# Designing a minibinder for a Qipengyuania DUF4402 protein

A phenylalanine in a loop, close to a histidine and two prolines, marks this site on a DUF4402 domain-containing protein from Qipengyuania. A short strand runs nearby, and a 66-residue minibinder lies along it. The structures and every shift in binding described here are computational predictions, untested by experiment.

Target, possibly one domain of the protein: MQARWLLVLAGLAAGSHGVPAIAGGSAGASGIASATIVEPIALRSIDPLQFGVIAAARSGSGSITVDPQTGASTFSGSLAPACPHNASCFARPAQFGVTGEAGRRYRIDAPQVASAVRQEGGYATLPISAIRIWVGSGSAQDPRGLLDASGNDSFRVGGTLSVPAGTQPGIYQAELAVVVSYD

Starting binder: RKVRIRLYKGDAEIVIEADDDDDLKMYEFKDGDKVSYEIKYKENGEIKYFWLYAPEDDVEVEVEED

Here is the predicted structure of the unmutated complex.
Amino acid sequence: MQARWLLVLAGLAAGSHGVPAIAGGSAGASGIASATIVEPIALRSIDPLQFGVIAAARSGSGSITVDPQTGASTFSGSLAPACPHNASCFARPAQFGVTGEAGRRYRIDAPQVASAVRQEGGYATLPISAIRIWVGSGSAQDPRGLLDASGNDSFRVGGTLSVPAGTQPGIYQAELAVVVSYD
Amino acid sequence: RKVRIRLYKGDAEIVIEADDDDDLKMYEFKDGDKVSYEIKYKENGEIKYFWLYAPEDDVEVEVEED
Repeated sequence: MQARWLLVLAGLAAGSHGVPAIAGGSAGASGIASATIVEPIALRSIDPLQFGVIAAARSGSGSITVDPQTGASTFSGSLAPACPHNASCFARPAQFGVTGEAGRRYRIDAPQVASAVRQEGGYATLPISAIRIWVGSGSAQDPRGLLDASGNDSFRVGGTLSVPAGTQPGIYQAELAVVVSYD
Repeated sequence: RKVRIRLYKGDAEIVIEADDDDDLKMYEFKDGDKVSYEIKYKENGEIKYFWLYAPEDDVEVEVEED
């Protein structure tokens, strides 16, 4: 919603309606209109957050944590990797690409919780918590990136999937509602 | 006796501390230029599995006993 073009257009239109005044109440002065044209920041999903193939044990629950920095996963409780040697079964972090104004810093906002959806059909979902971002800087609560000389950057997102007993077997993935903005 | 496995991937260090070596199993599987490590271990009484799949040139593994 807060596109820079909308702000620029509003700024260009301000103060032109028959009264020599800046919006908000100045009168009888020449106004200064200014606009700053910047490269729009854009976000592209490259890979979804994927927790691999889930084959929950009959008698227990567990969790899977995917580390965004290393791509490693840890299985706790009654869970174990179902097919650790098949590339299509791998747990992996989400990956995003960012484009924009070269040399600018940007902020990444990710949800605190999300849901993974079973890919083999149906609408089975599993909760994701402890969502973390890796971009080489910042804290988990306030991560920031830096666009390179070509106006590019990328980052990864991981988290912890909760898998109750009796969960349908399958591949669970999440599309995360991630937002980027210039700092 | 405690066992420590260190995995180095790029600039990251991953440390796994197992309660003892009786429940520790480590599997290395090579897949062309990639390697898969699966580690079953006990940590504070709980069985866990660690899994990493990455280019072989990106990963080094060390095993220590305390």

Binder strand 5 pairs with the target strand, with backbone hydrogen bonds from binder Y49 to target F75 and from binder W51 to target S73. Binder W51 and Y53 both touch the loop phenylalanine, target F90. Each step mutates the template, meaning the best binder so far.

1. What does E46→Y do on strand 5? Predicted binding is about the same, and the template stays. The glutamate only grazes target S76 and G77, and the tyrosine finds no lasting partner. Binder K9 also loses its hydrogen bond to the target T70 backbone, at no evident cost.

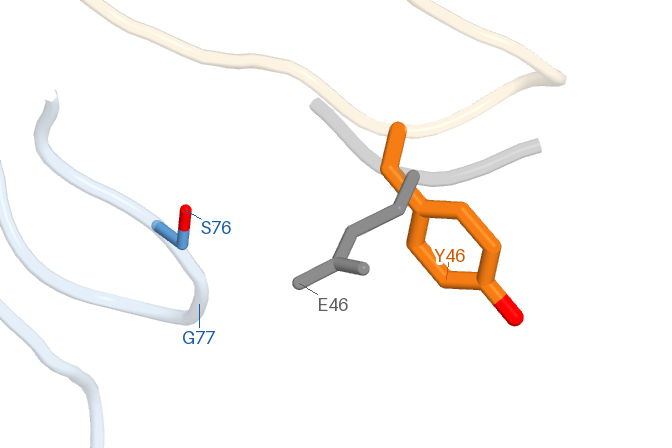
E46→Y near target S76 and G77, with the old side chain gray, the new one orange and target residues blue. These views use one predicted model apiece and draw its polar contacts as dashes; the text counts only contacts that most of the models share.

2. How about K48→Y, further along that strand? The modelled interaction gets much weaker, and the mutation is dropped. The lysine merely brushes target T74, F75 and S76, yet the variant cannot be placed reliably. A rigid ring may fit poorly beside the paired strands, though that is a guess.

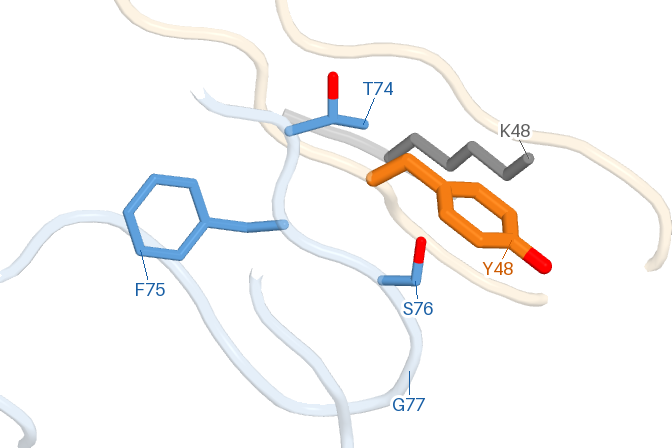
K48→Y laid onto the earlier design's pose, with target T74, F75, S76 and G77.

3. What follows from F50→L, also on strand 5? The modelled interface holds level, so phenylalanine stays. Both side chains rest on target A72, suggesting that this small nonpolar patch needs no ring. New contacts from binder K48 to target S76 and binder W51 to target C89 bring no clear gain.

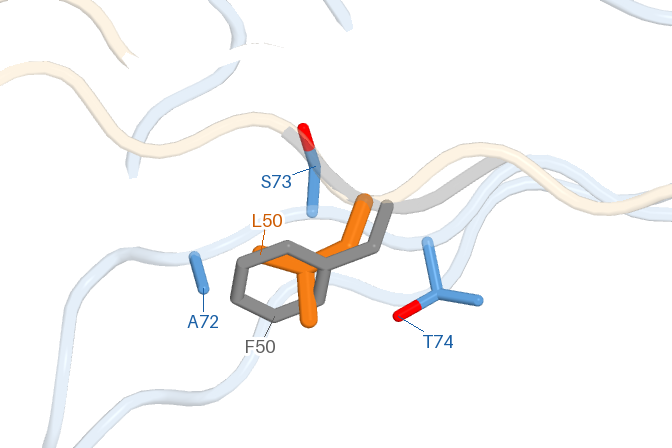
F50→L beside target A72, S73 and T74.

4. What about L52→A/Y53→F, late in strand 5? The pair is predicted to bind far more weakly and is discarded. Alanine still touches target A72, and phenylalanine keeps target F90 while adding A87. Losing leucine's bulk or tyrosine's hydroxyl could be responsible, but the two are not separated.

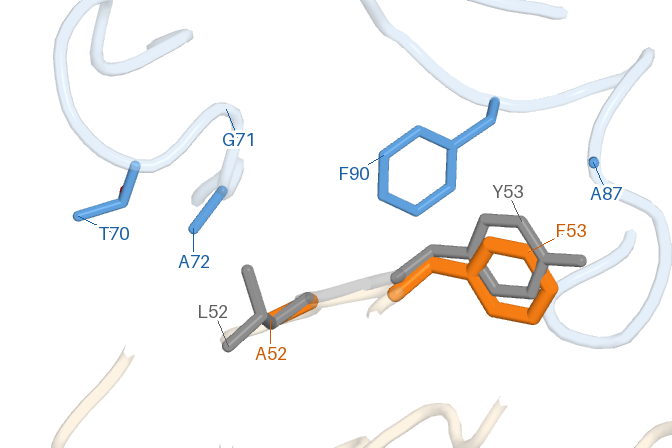
L52→A/Y53→F with target T70, G71, A72, A87 and F90.

5. How does K34→Y on strand 4 fare? Predicted binding is stronger, and this becomes the template. Neither side chain has a steady contact with the target, although binder K48 now leans on target S76. That contact also appeared in step 3 without a gain, so the cause may be indirect, perhaps tyrosine's liking for strands.

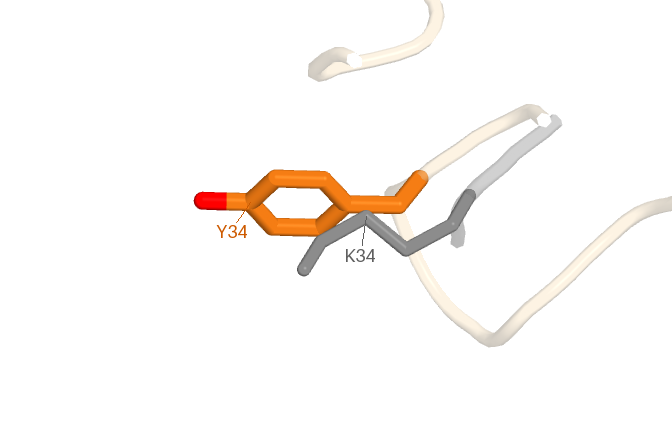
K34→Y, with no target residue close enough to draw.

6. What comes of A12→I/F29→H, on strands 2 and 3? The modelled interface deteriorates, and both are left behind. Isoleucine touches target Q69 as alanine did, while histidine keeps the contact with target H85 and adds a hydrogen bond to it. Binder K48 slips off target S76. The extra bond does not ensure a gain, and either mutation could be at fault.

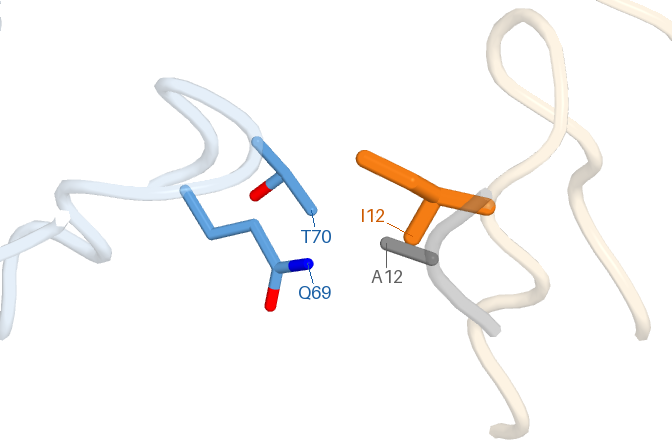
A12→I beside target Q69 and T70.

7. And E38→S/F50→I, on strands 4 and 5? The modelled interaction gets much weaker, so the template stands. Serine loses the glutamate's faint touch on target P84, and isoleucine meets target T74 instead of A72. Binder L7 replaces K9 in resting against target T70, and binder K48 leaves target S76. The binder seems to shift, through either mutation or both.

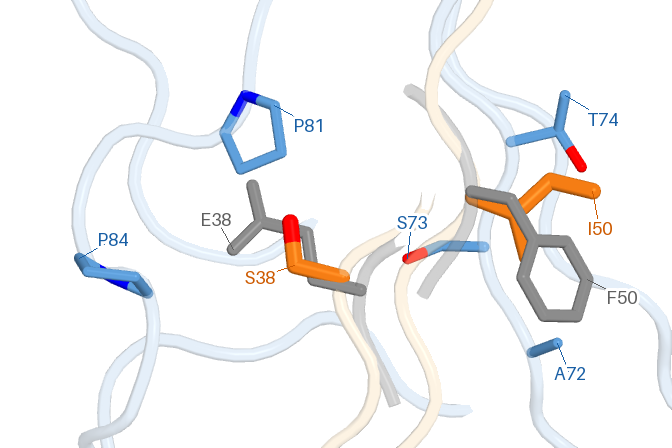
E38→S/F50→I with target A72, S73, T74, P81 and P84.

8. What does E38→L do alone? Predicted binding is essentially unchanged, and it is not adopted here. Where glutamate skims target P84, leucine settles against both P81 and P84, a natural match for nonpolar proline rings. Binder F29 reaches target P84, binder S36 hydrogen-bonds to that proline's backbone, and binder W51 touches target C89. Why all this yields no gain is unclear.

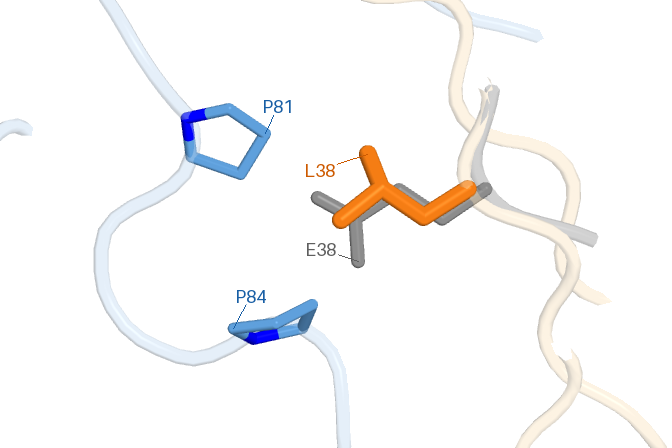
E38→L beside target P81 and P84.

9. What if the same acid is shortened, E38→D? The variant is predicted to bind more weakly and is set aside. Aspartate lies against target H85 instead of grazing P84. A charge held closer to the backbone may be harder to accommodate beside this proline-rich loop.

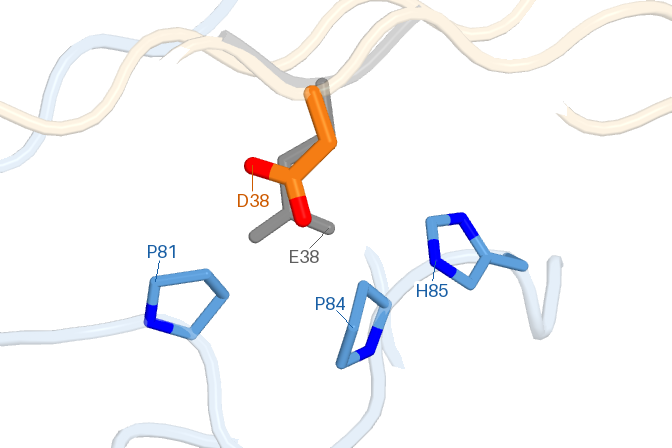
E38→D with target P81, P84 and H85.

10. How does K9→R on strand 1 compare? The modelled interaction gets weaker, so lysine remains. Both residues touch target T70 and hydrogen-bond to its backbone, and both are positively charged. The contacts do not explain the difference.

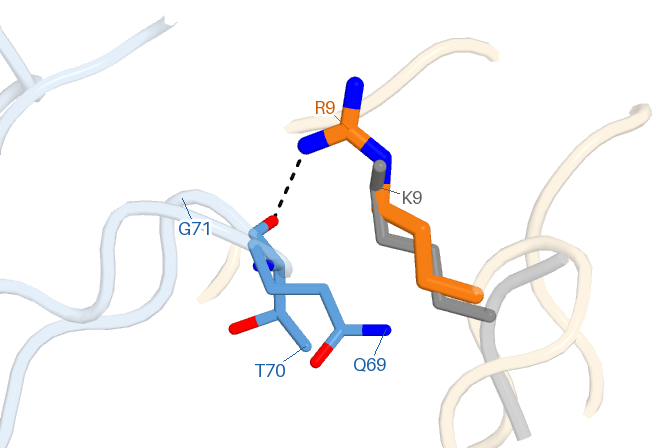
K9→R with target Q69, T70 and G71.

11. What happens with D11→E/F50→M, in a loop and on strand 5? Predicted binding is weaker, and neither is kept. Residue 11, previously without a steady contact, gains a backbone hydrogen bond to target Q69, while methionine stays on target A72. Binder L7 and Y8 take over from K9 against target T70, with Y8 bonding to its backbone, and binder K48 loses target S76. This rearrangement cannot be pinned on one mutation.

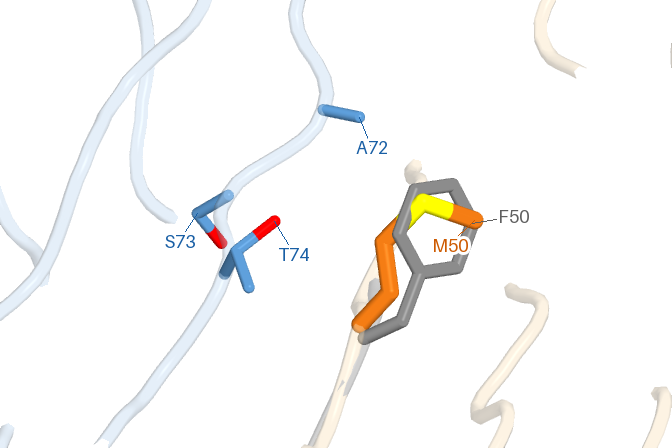
F50→M beside target A72, S73 and T74.

12. What does one added hydroxyl, F50→Y, do? The modelled interface deteriorates, and phenylalanine is retained. Either ring sits on target A72. Since leucine was tolerated, this spot may prefer a wholly nonpolar side chain.

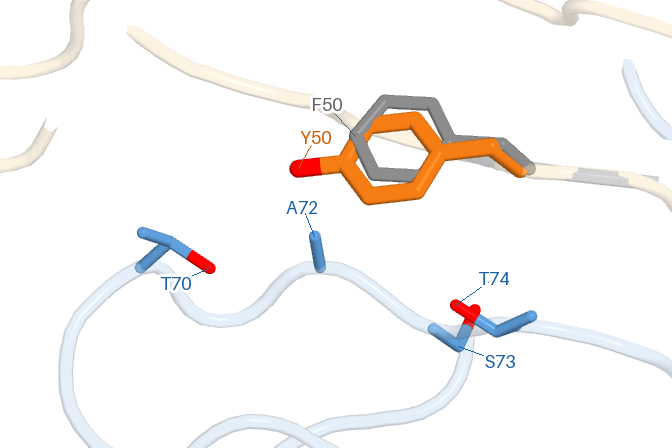
F50→Y with target T70, A72, S73 and T74.

13. What about W51→L, in the middle of strand 5? This variant is predicted to bind more tightly and becomes the template. The backbone bond to target S73 survives. In the outgoing template tryptophan rests only on target F90, whereas leucine reaches F75, P81, P84 and F90, and binder E38 closes onto target P84. The smaller side chain probably nests better among these rings.

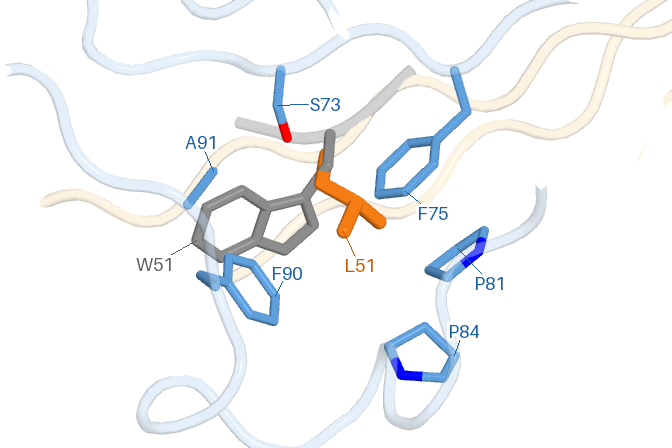
W51→L with target S73, F75, P81, P84, F90 and A91.

14. How does Y53→P play out? Predicted binding is far weaker, so tyrosine stays. Its ring covers target A87 and F90, while the proline variant has no trustworthy docked position. Proline removes that ring and a backbone NH, which probably costs surface contact and disturbs the strand.

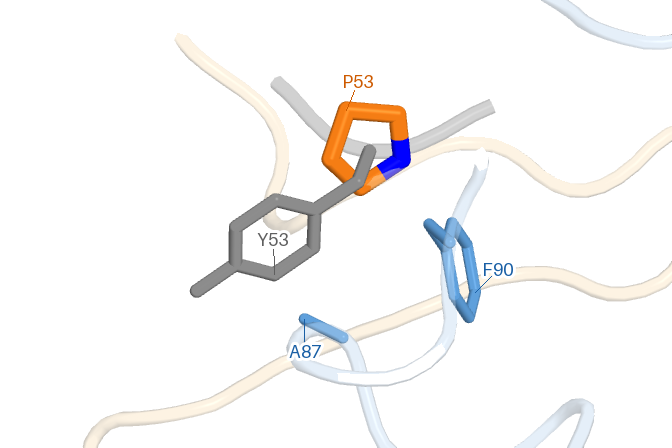
Y53→P laid onto the earlier design's pose, with target A87 and F90.

15. What is the effect of E38→V/L51→E? The modelled interaction gets weaker, and the pair is dropped. Valine touches target P81 instead of P84, and binder F29 picks up target P84. Glutamate 51 keeps the bond to target S73 and contacts with F75, P81 and F90, but loses P84. A charge among nonpolar rings is a plausible penalty, though valine may contribute.

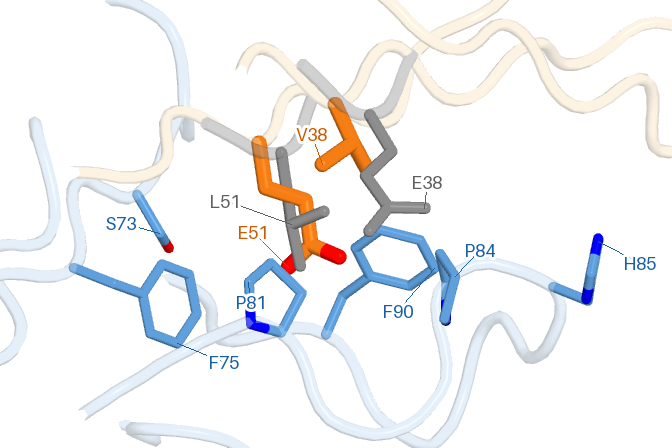
E38→V/L51→E with target S73, F75, P81, P84, H85 and F90.

16. Where does D22→E/E38→L lead? The modelled interface improves, and both mutations enter the template. Loop residue 22 has no steady target contact in either form. Leucine 38 adds target P81 to the glutamate's P84 contact, and binder F29 also meets that second proline. E38→L was neutral in step 8, so it may work better alongside binder L51, or D22→E may help indirectly.

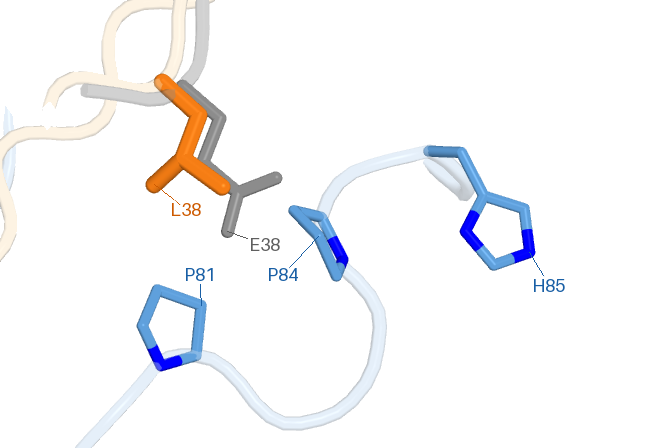
E38→L with target P81, P84 and H85.

17. What about E17→D/K25→E, on strands 2 and 3? Predicted binding barely moves, and the template stays. Neither position engages the target steadily before or after, which fits the indifference even to a reversed charge.

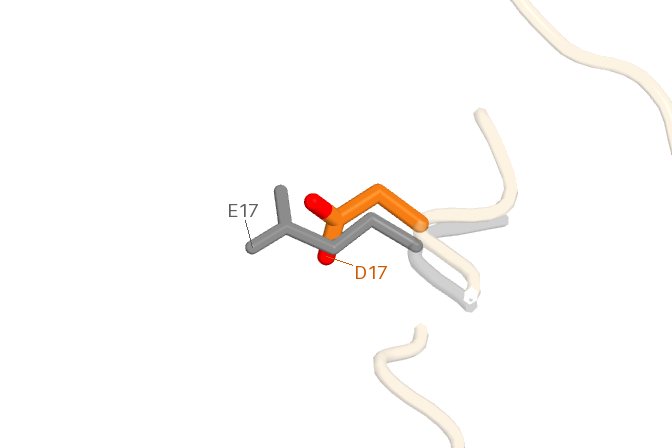
E17→D, with no target residue close enough to draw.

The best design is the one from step 16. It carries D22→E/K34→Y/E38→L/W51→L and is predicted to bind far more tightly than the starting binder, with a confidently modelled interface.

Final binder: RKVRIRLYKGDAEIVIEADDDEDLKMYEFKDGDYVSYLIKYKENGEIKYFLLYAPEDDVEVEVEED

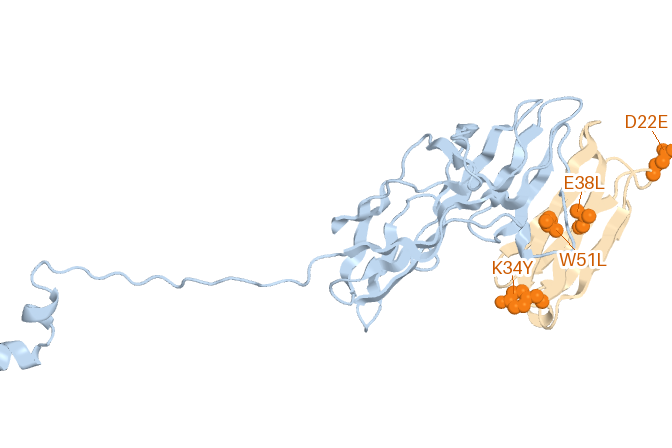
The final complex, with the target pale blue, the binder pale orange and side chains that differ from the start as orange spheres.

What does this target want? The predictions favor strand pairing, from binder Y49 and L51 to target F75 and S73, with nonpolar side chains around it. Leucine beats tryptophan at binder position 51, although of its side-chain contacts only target F90 persists in the final model. Leucine at 38 suits target P81 and P84, with a gain seen only alongside L51 and E22. Binder position 50 takes phenylalanine or leucine against target A72.

The favored design also keeps binder L52 against target T70 and A72, binder Y53 over target A87 and F90, and binder F29 beside target P84 and H85. Lysines at binder positions 9 and 48 meet target T70 and S76, and binder Y34 helps without a steady contact.

The predictions argue against arginine at binder position 9, aspartate at 38, tyrosine at 48 or 50, and proline at 53. A charge at 51 and the L52→A/Y53→F pair also look unfavorable, though the individual mutations were not tested alone.